# Side-chain changes in a minibinder against a ParE-like toxin

The target is a bacterial ParE-like toxin domain-containing protein, and the sequence used here may be just one domain of it. Its binding site combines aromatic and aliphatic side chains on β-strands with neighboring helices and loops, which add both hydrophobic and charged residues.

Target sequence: MKHAASPRFWKAYAALHANVRKLADANFALLKSDPTHPSLQFKKVGRFWSARVGLRYRALAVETNDAYVWFWIGSHADYDRLVG

The starting design is a helical minibinder of 85 residues: MDPEKVVKEFMEELSAHKKISSKLSKKNIERIRENYLKALEAFNKEDYDNFVVYFDAAIEGLDKESADFVSNLMLDLLIKHLFQQ

Predicted complex (target, then binder):
């Protein structure tokens, strides 16, 4: 399964602080090579998929026929409130 | 879920949040409403490609604070209504 991201996700990604963005790059590479890696916590939550982005952020995706499409990134506090 | 009911609740909560709603033009608010409705309709059909397109379009052009608030509220109400069965 491929991984893609929406234009807005990439805009939010580019606005991350540089050190957070480096962690996100590493997580994205890890999603492709070892999606079960414990640091990712890549899992289905209802009709969404969730993964960690460093220590403080989480991202949400939807699963299409061809790819997981990442469309939201936010703090772990916002994530907990949404899916808690 | 019922997209029109969810959008109605969203619009009420958005308008009540004065810090954000005071920054939005009438055109911004209508863009948000129309695209959120389309996103919810797509979500019901499991048309996730279009869900993402409309979800993004709803918050396009907003400043970071407004985009964060609006996107979080859109998800919060969608998820809430998925679990109310």
């Amino acid at each position: 399964m491929k991984h893609a991201a929406s234009p807005r996700f990439w805009k939010a990604y580019a606005a991350l602080h540089a050190n957070v963005r480096k962690l996100a790059d590493a997580n994205f590479a890890l999603l492709k090579s070892d999606p079960t890696h414990p640091s990712l916590q890549f899992k289905k939550v209802g009709r969404f998929w969730s993964a960690r982005v460093g220590l403080r952020y989480r991202a949400l995706a939807v699963e299409t026929n061809d790819a997981y499409v990442w469309f939201w990134i936010g703090s772990h506090a916002d994530y907990d409130r949404l899916v808690g | 879920m019922d997209p029109e009911k969810v959008v109605k609740e969203f619009m009420e909560e958005l308008s009540a949040h004065k810090k954000i709603s005071s920054k939005l033009s009438k055109k911004n608010i209508e863009r948000i409403r129309e695209n959120y409705l389309k996103a919810l309709e797509a979500f019901n059909k499991e048309d996730y490609d279009n869900f993402v397109v409309y979800f993004d379009a709803a918050i396009e052009g907003l400043d970071k604070e407004s985009a964060d608030f609006v996107s979080n509220l859109m998800l919060d109400l969608l998820i809430k209504h998925l679990f109310q069965q």

All structures and effects on binding described here are a prediction model's presumably sensible estimates, not measurements. Each mutant is built on and compared with the reference, the best design so far, which is initially the starting design.

## Phe43→Glu

Binder Phe43, in helix 3, rests against target Arg47 and Phe48 and hydrogen-bonds to that arginine through its backbone. With glutamate here, predicted affinity is far lower, and the reference stays.

The mutant has no reliable bound pose. Although glutamate could in principle pair with the arginine, this position probably needs a sizable nonpolar surface more than a charge.

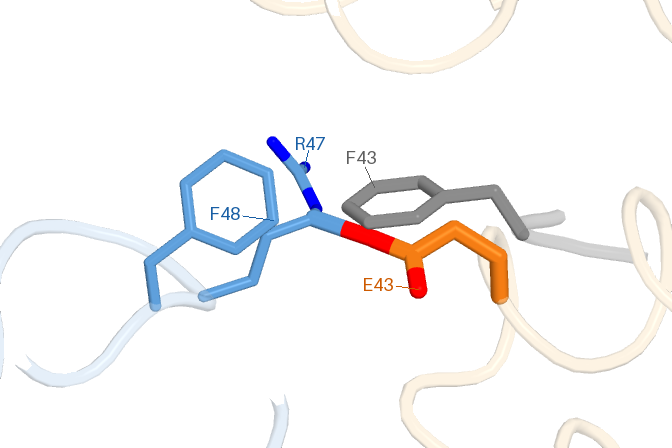
Phe43→Glu beside target Arg47 and Phe48, with the old side chain in gray, the new one in orange and target residues in blue. Only one of the repeated predictions is pictured each time, with dashes for its possible hydrogen bonds; only those that persist from model to model count as bonds in the text.

## Phe83→Lys

Binder Phe83, in helix 5, has no consistent contact with the target. Lysine is strongly favored by the calculation, and this mutant becomes the reference.

Lys83 hydrogen-bonds to the backbone of target Val83. A flexible, charged side chain plausibly suits this spot near the target's C-terminus better than an aromatic ring with no partner.

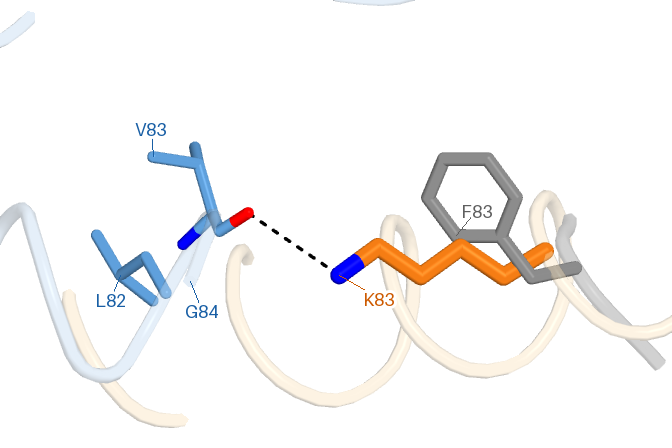
Phe83→Lys with target Leu82, Val83 and Gly84.

## Ala67→Asp

Binder Ala67, in helix 5, only grazes target Arg8. Aspartate leaves predicted affinity essentially unchanged and is not kept.

Asp67 forms a salt bridge with that arginine, and binder Ser71 gains a hydrogen bond to it. The cost of stripping water from these polar groups may cancel what the new bonds offer.

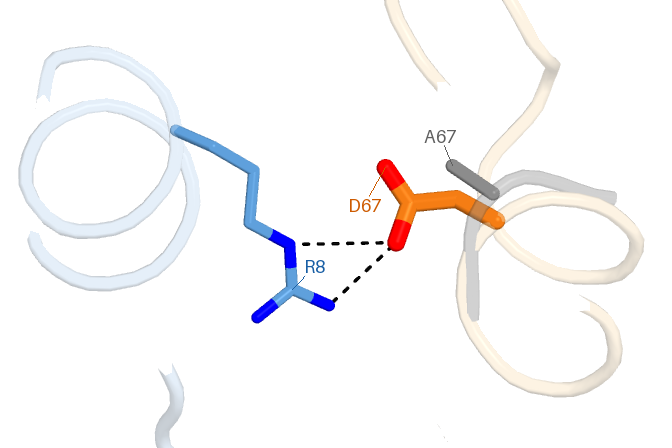
Ala67→Asp next to target Arg8.

## Phe55→Met and Ile79→Met

Binder Phe55, in helix 4, lies against target Phe71, while Ile79, in helix 5, meets target Phe48 and Leu82. Predicted affinity is much lower with the two methionines, and both are dropped.

Met55 makes no stable contact, and Met79 touches target Phe48 and Val83. Binder Asn72 also loses its hydrogen bond to target Asp78, and binder Leu75 its contact with target Phe48. Flexible chains may fill this patch less snugly, though neither mutation can be blamed alone.

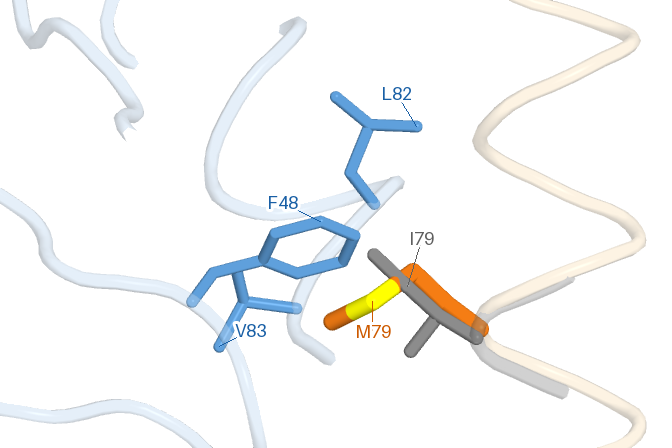
Ile79→Met with target Phe48, Leu82 and Val83.

## Phe43→Val and Phe55→Leu

Two binder rings become smaller aliphatic groups: Phe43, which contacts target Arg47 and Phe48, and Phe55, which contacts target Phe71. The calculation strongly disfavors the pair, so the reference holds.

No dependable complex emerges. Both replacements are hydrophobic, which suggests that size or shape also matters at one or both positions.

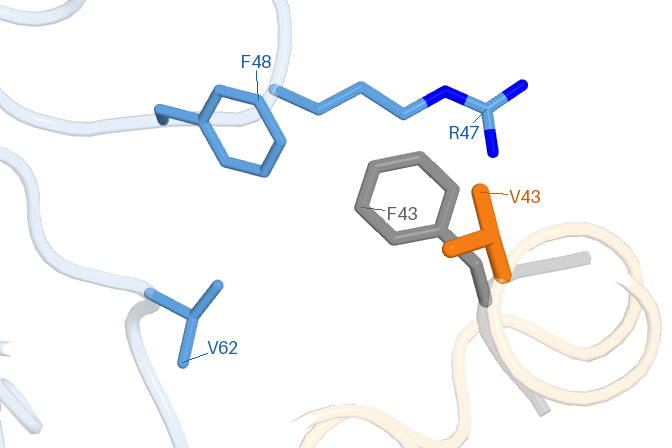
Phe43→Val near target Arg47, Phe48 and Val62.

## Phe51→Val and Leu75→Trp

Binder Phe51, in helix 4, covers target Val62 and Phe71. Binder Leu75, in helix 5, nestles among target Phe48, Phe71, Trp72 and Leu82. Shrinking the first and enlarging the second gives far lower predicted affinity, and the mutant is set aside.

Its placement on the target is uncertain. Tryptophan may overfill the leucine's pocket, valine may leave a gap, or both.

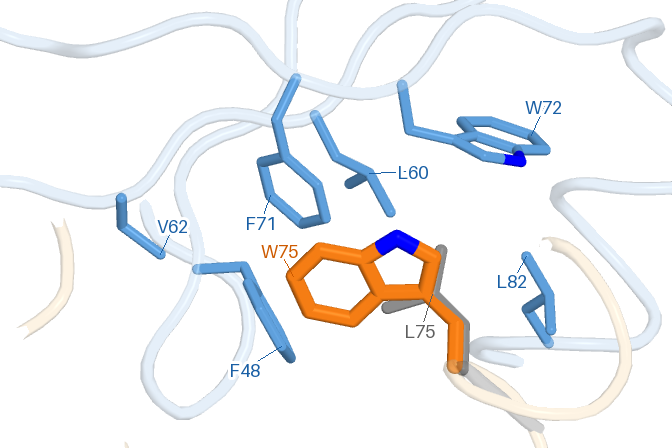
Leu75→Trp, overlaid on the reference pose, among target Phe48, Leu60, Val62, Phe71, Trp72 and Leu82.

## Asp49→Pro and Ile79→Arg

Binder Asp49, early in helix 4, touches target Thr64, and binder Ile79 sits against target Phe48 and Leu82. This pair of mutations is heavily disfavored by the calculation and is not carried forward.

Pro49 and Arg79 retain those contacts. Arg79 also reaches target Val83 and hydrogen-bonds to the backbones of target Val45 and Leu82. Target Arg47 gains a salt bridge with binder Glu46 but loses its hydrogen bonds to binder Phe43 and Tyr48. A charge on the hydrophobic patch, or a backbone constrained by proline, may cost more than the added bonds return.

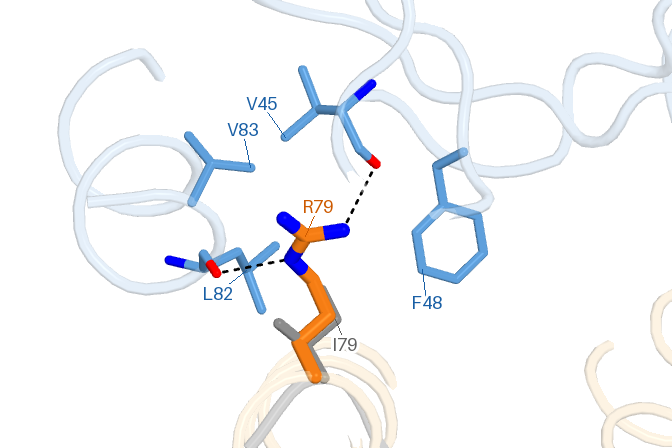
Ile79→Arg with target Val45, Phe48, Leu82 and Val83.

## Tyr48→Asn and Lys83→Leu

Binder Tyr48, in helix 4, hydrogen-bonds to target Arg47 and leans on target Val62, while binder Lys83 bonds to the backbone of target Val83. Predicted affinity is lower for the double mutant, leaving the reference in place.

Asn48 preserves the tyrosine's contacts and adds a hydrogen bond to the backbone of target Glu63, but Leu83 finds no lasting partner. Binder Glu46 now touches target Arg47, and binder Leu75 loses target Phe48. Removing the lysine is a likely cause given its earlier benefit, although Asn48 may contribute.

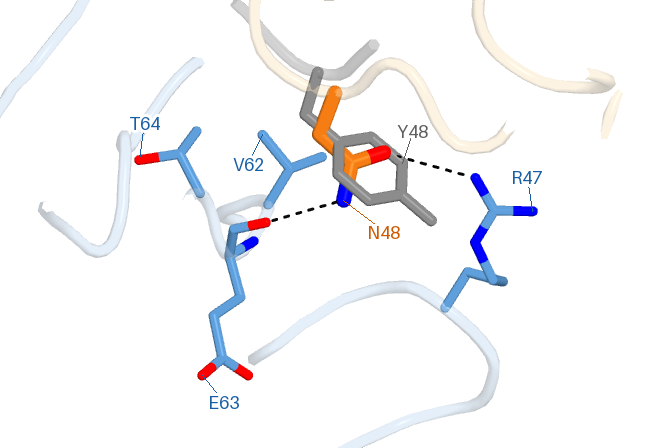
Tyr48→Asn beside target Arg47, Val62, Glu63 and Thr64.

## Ile59→Asp and Leu75→Glu

Binder Ile59, in helix 4, lies along target Arg8, and binder Leu75 occupies the target's aromatic pocket. Making both acidic sends predicted affinity far lower, so neither is retained.

The model cannot place this binder with confidence. Burying a carboxylate at position 75 is probably costly, though its effect cannot be separated from that of Asp59.

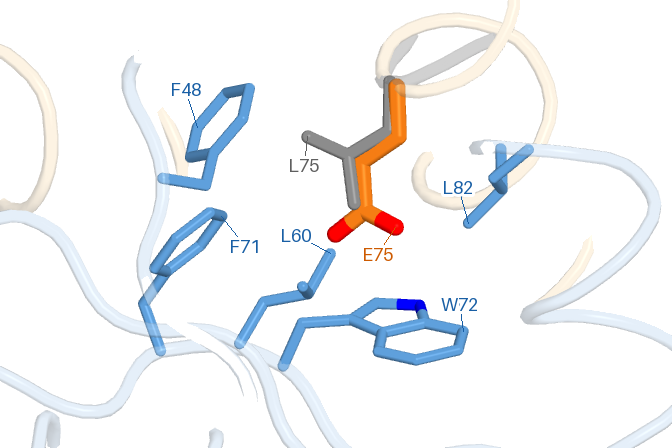
Leu75→Glu, superimposed on the reference pose, with target Phe48, Leu60, Phe71, Trp72 and Leu82.

## Ser71→Ile

Binder Ser71, in helix 5, makes only glancing contact with target Trp72. Isoleucine is disfavored by the calculation, and serine stays.

Ile71 gains a contact with target Arg8, so the contacts do not explain the result. A bulkier, β-branched side chain may simply fit this helix position less well.

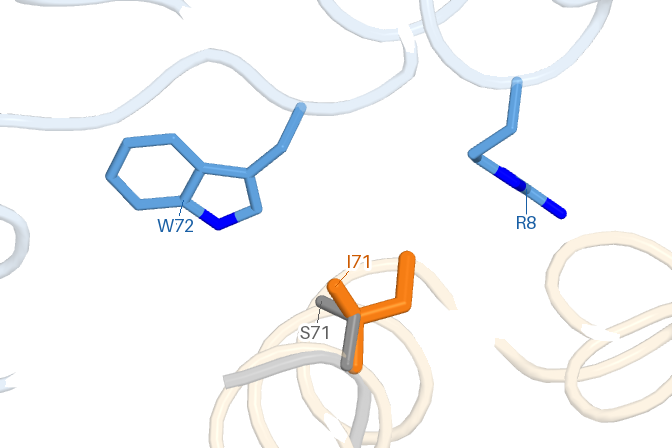
Ser71→Ile with target Arg8 and Trp72.

## Leu75→Tyr and Leu78→Lys

In binder helix 5, Leu75 fills the aromatic pocket, while Leu78 just brushes target Phe48. The mutant has much lower predicted affinity and is discarded.

No convincing binding mode is found. Tyrosine may be too bulky for the pocket, and lysine brings a charge to its nonpolar edge. Either could be responsible.

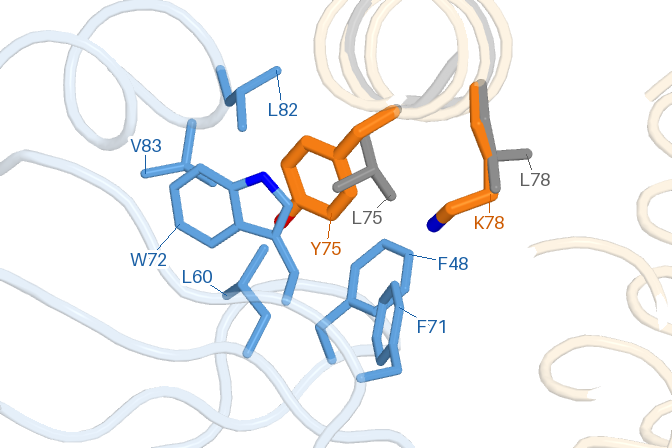
Leu75→Tyr and Leu78→Lys, placed on the reference pose, with target Phe48, Leu60, Phe71, Trp72, Leu82 and Val83.

## Ser71→Leu and Ile79→Ala

Binder Ser71 lies at the fringe of target Trp72, and binder Ile79 presses against target Phe48 and Leu82. The calculation strongly disfavors this combination, and the reference is unchanged.

The bound arrangement is too uncertain to interpret. Alanine probably leaves hydrophobic surface uncovered, and leucine at position 71 may share the drawback of isoleucine there.

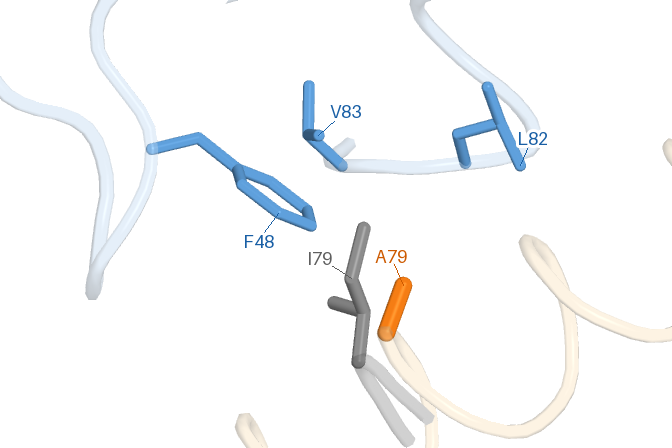
Ile79→Ala near target Phe48, Leu82 and Val83.

## Ile59→Leu and Leu82→Glu

Binder Ile59 contacts target Arg8, and the binder's own Leu82, in helix 5, scarcely reaches target Arg47. Predicted affinity is higher with these mutations, and both enter the reference.

Leu59 still lies against target Arg8, Glu82 forms a salt bridge with target Arg47, and binder Leu78 settles onto target Phe48. The charge pair is a plausible source of the gain, but leucine's greater preference for helices could also help.

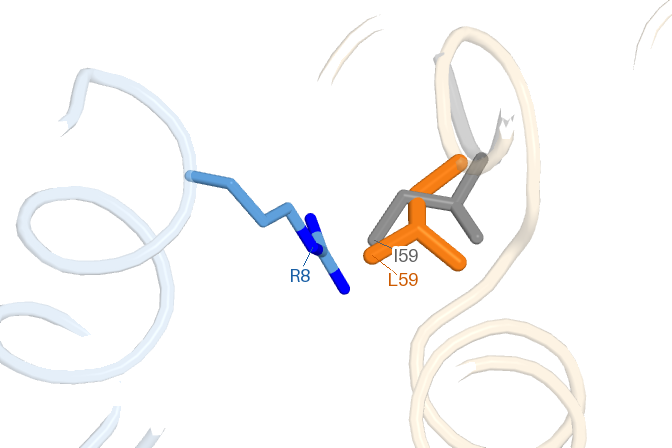
Ile59→Leu alongside target Arg8.

## Asp56→Tyr and Leu75→Phe

Binder Asp56, in helix 4, hydrogen-bonds to target Ser6 and to the backbone of target Arg8, a residue it also rests against. Binder Leu75 sits in the aromatic pocket. With rings at both positions, predicted affinity is far lower, and neither is adopted.

The prediction yields no trustworthy pose. Tyrosine probably cannot reproduce aspartate's compact hydrogen bonding, and phenylalanine may crowd the pocket.

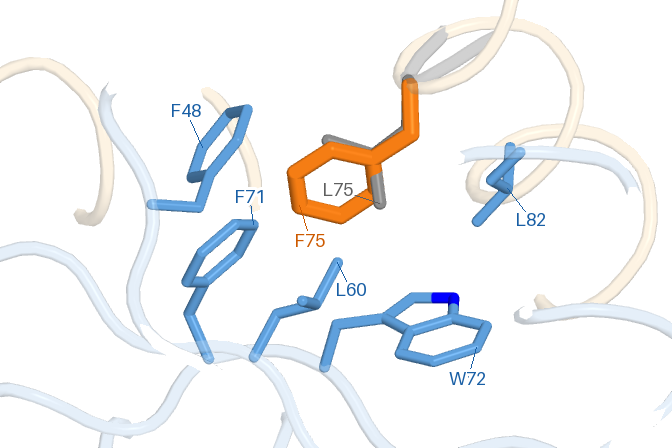
Leu75→Phe, overlaid on the reference pose, among target Phe48, Leu60, Phe71, Trp72 and Leu82.

## Asp49→Leu and Asp76→Arg

Binder Asp49 touches target Thr64, while binder Asp76, in helix 5, touches target Leu82. Replacing both is favored by the calculation, making this mutant the reference.

Leu49 and Arg76 keep the same partners. The backbone of binder Leu59 gains a hydrogen bond to target Arg8, while binder Asp56 loses its bond to that arginine's backbone and binder Val52 loses contact with target Val69. These shifts offer no clear explanation. Leucine and arginine's long stem may present more nonpolar surface than the aspartates, but their separate effects are unknown.

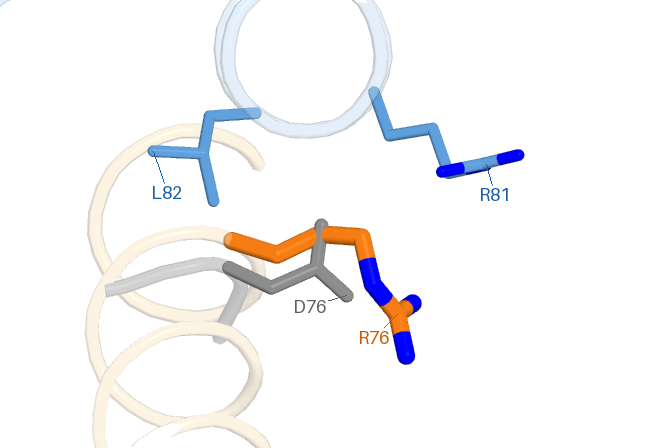
Asp76→Arg with target Arg81 and Leu82.

## Phe43→Met and Phe51→Trp

Binder Phe43 contacts target Arg47 and Phe48, and in this reference binder Phe51 spans target Phe48, Val62 and Phe71. Predicted affinity is about the same after both mutations, so the reference is retained.

Met43 reproduces the phenylalanine's contacts, including the backbone hydrogen bond, and Trp51 keeps target Phe48 and Phe71 but not Val62. Target Arg47 gains packing from binder Glu82 and loses its hydrogen bond to binder Tyr48. Both mutated positions appear to tolerate other large hydrophobic residues, at least in this combination.

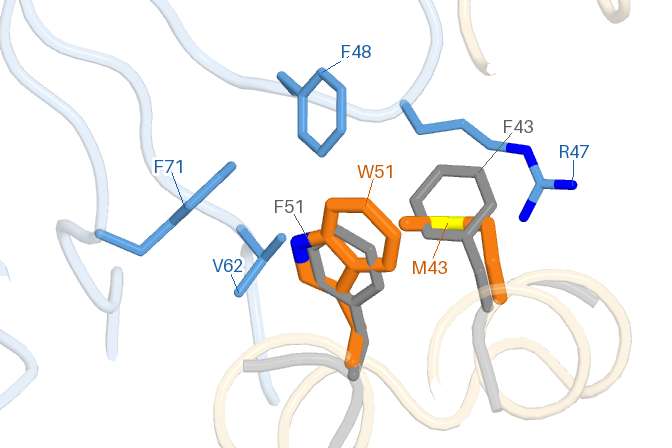
Phe43→Met and Phe51→Trp with target Arg47, Phe48, Val62 and Phe71.

## The resulting design

The best design overall carries Asp49→Leu, Ile59→Leu, Asp76→Arg, Leu82→Glu and Phe83→Lys. Its predicted affinity is far higher than that of the starting design, and its interface is modelled with confidence.

Final sequence: MDPEKVVKEFMEELSAHKKISSKLSKKNIERIRENYLKALEAFNKEDYLNFVVYFDAALEGLDKESADFVSNLMLRLLIKHEKQQ

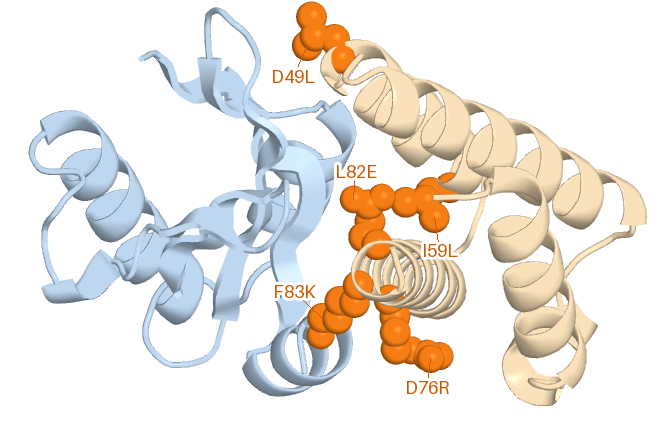
The whole final complex, with the target in pale blue, the binder in pale orange and side chains that differ from the start as orange spheres.

## What this target wants from a binder

The predictions favor a closely fitted hydrophobic center, with binder Phe51, Val52, Phe55, Leu75, Leu78 and Ile79 covering the patch around target Phe48, Phe71, Trp72 and Leu82. Leucine at binder position 75, isoleucine at 79 and phenylalanine at 55 are the safest choices: every mutant replacing one is strongly disfavored, although each also carries a second mutation. Binder positions 43 and 51 appear to need large nonpolar side chains.

Around this center, the favored design pairs binder Lys83 with the backbone of target Val83, binder Glu82 and Tyr48 with target Arg47, binder Asp56 with target Ser6, and binder Asn72 with target Trp72 and Asp78. Among the retained binder mutations, only Lys83 shows its benefit in isolation. Leu59 with Glu82, and Leu49 with Arg76, are favored as pairs.

The calculations argue against charges in the hydrophobic center, aromatic rings at binder position 75, shrinking the main packing residues, glutamate at binder position 43 and bulky aliphatic groups at binder position 71. An added hydrogen bond or salt bridge does not by itself ensure higher predicted affinity, so polar contacts are best sought where they leave the central packing intact.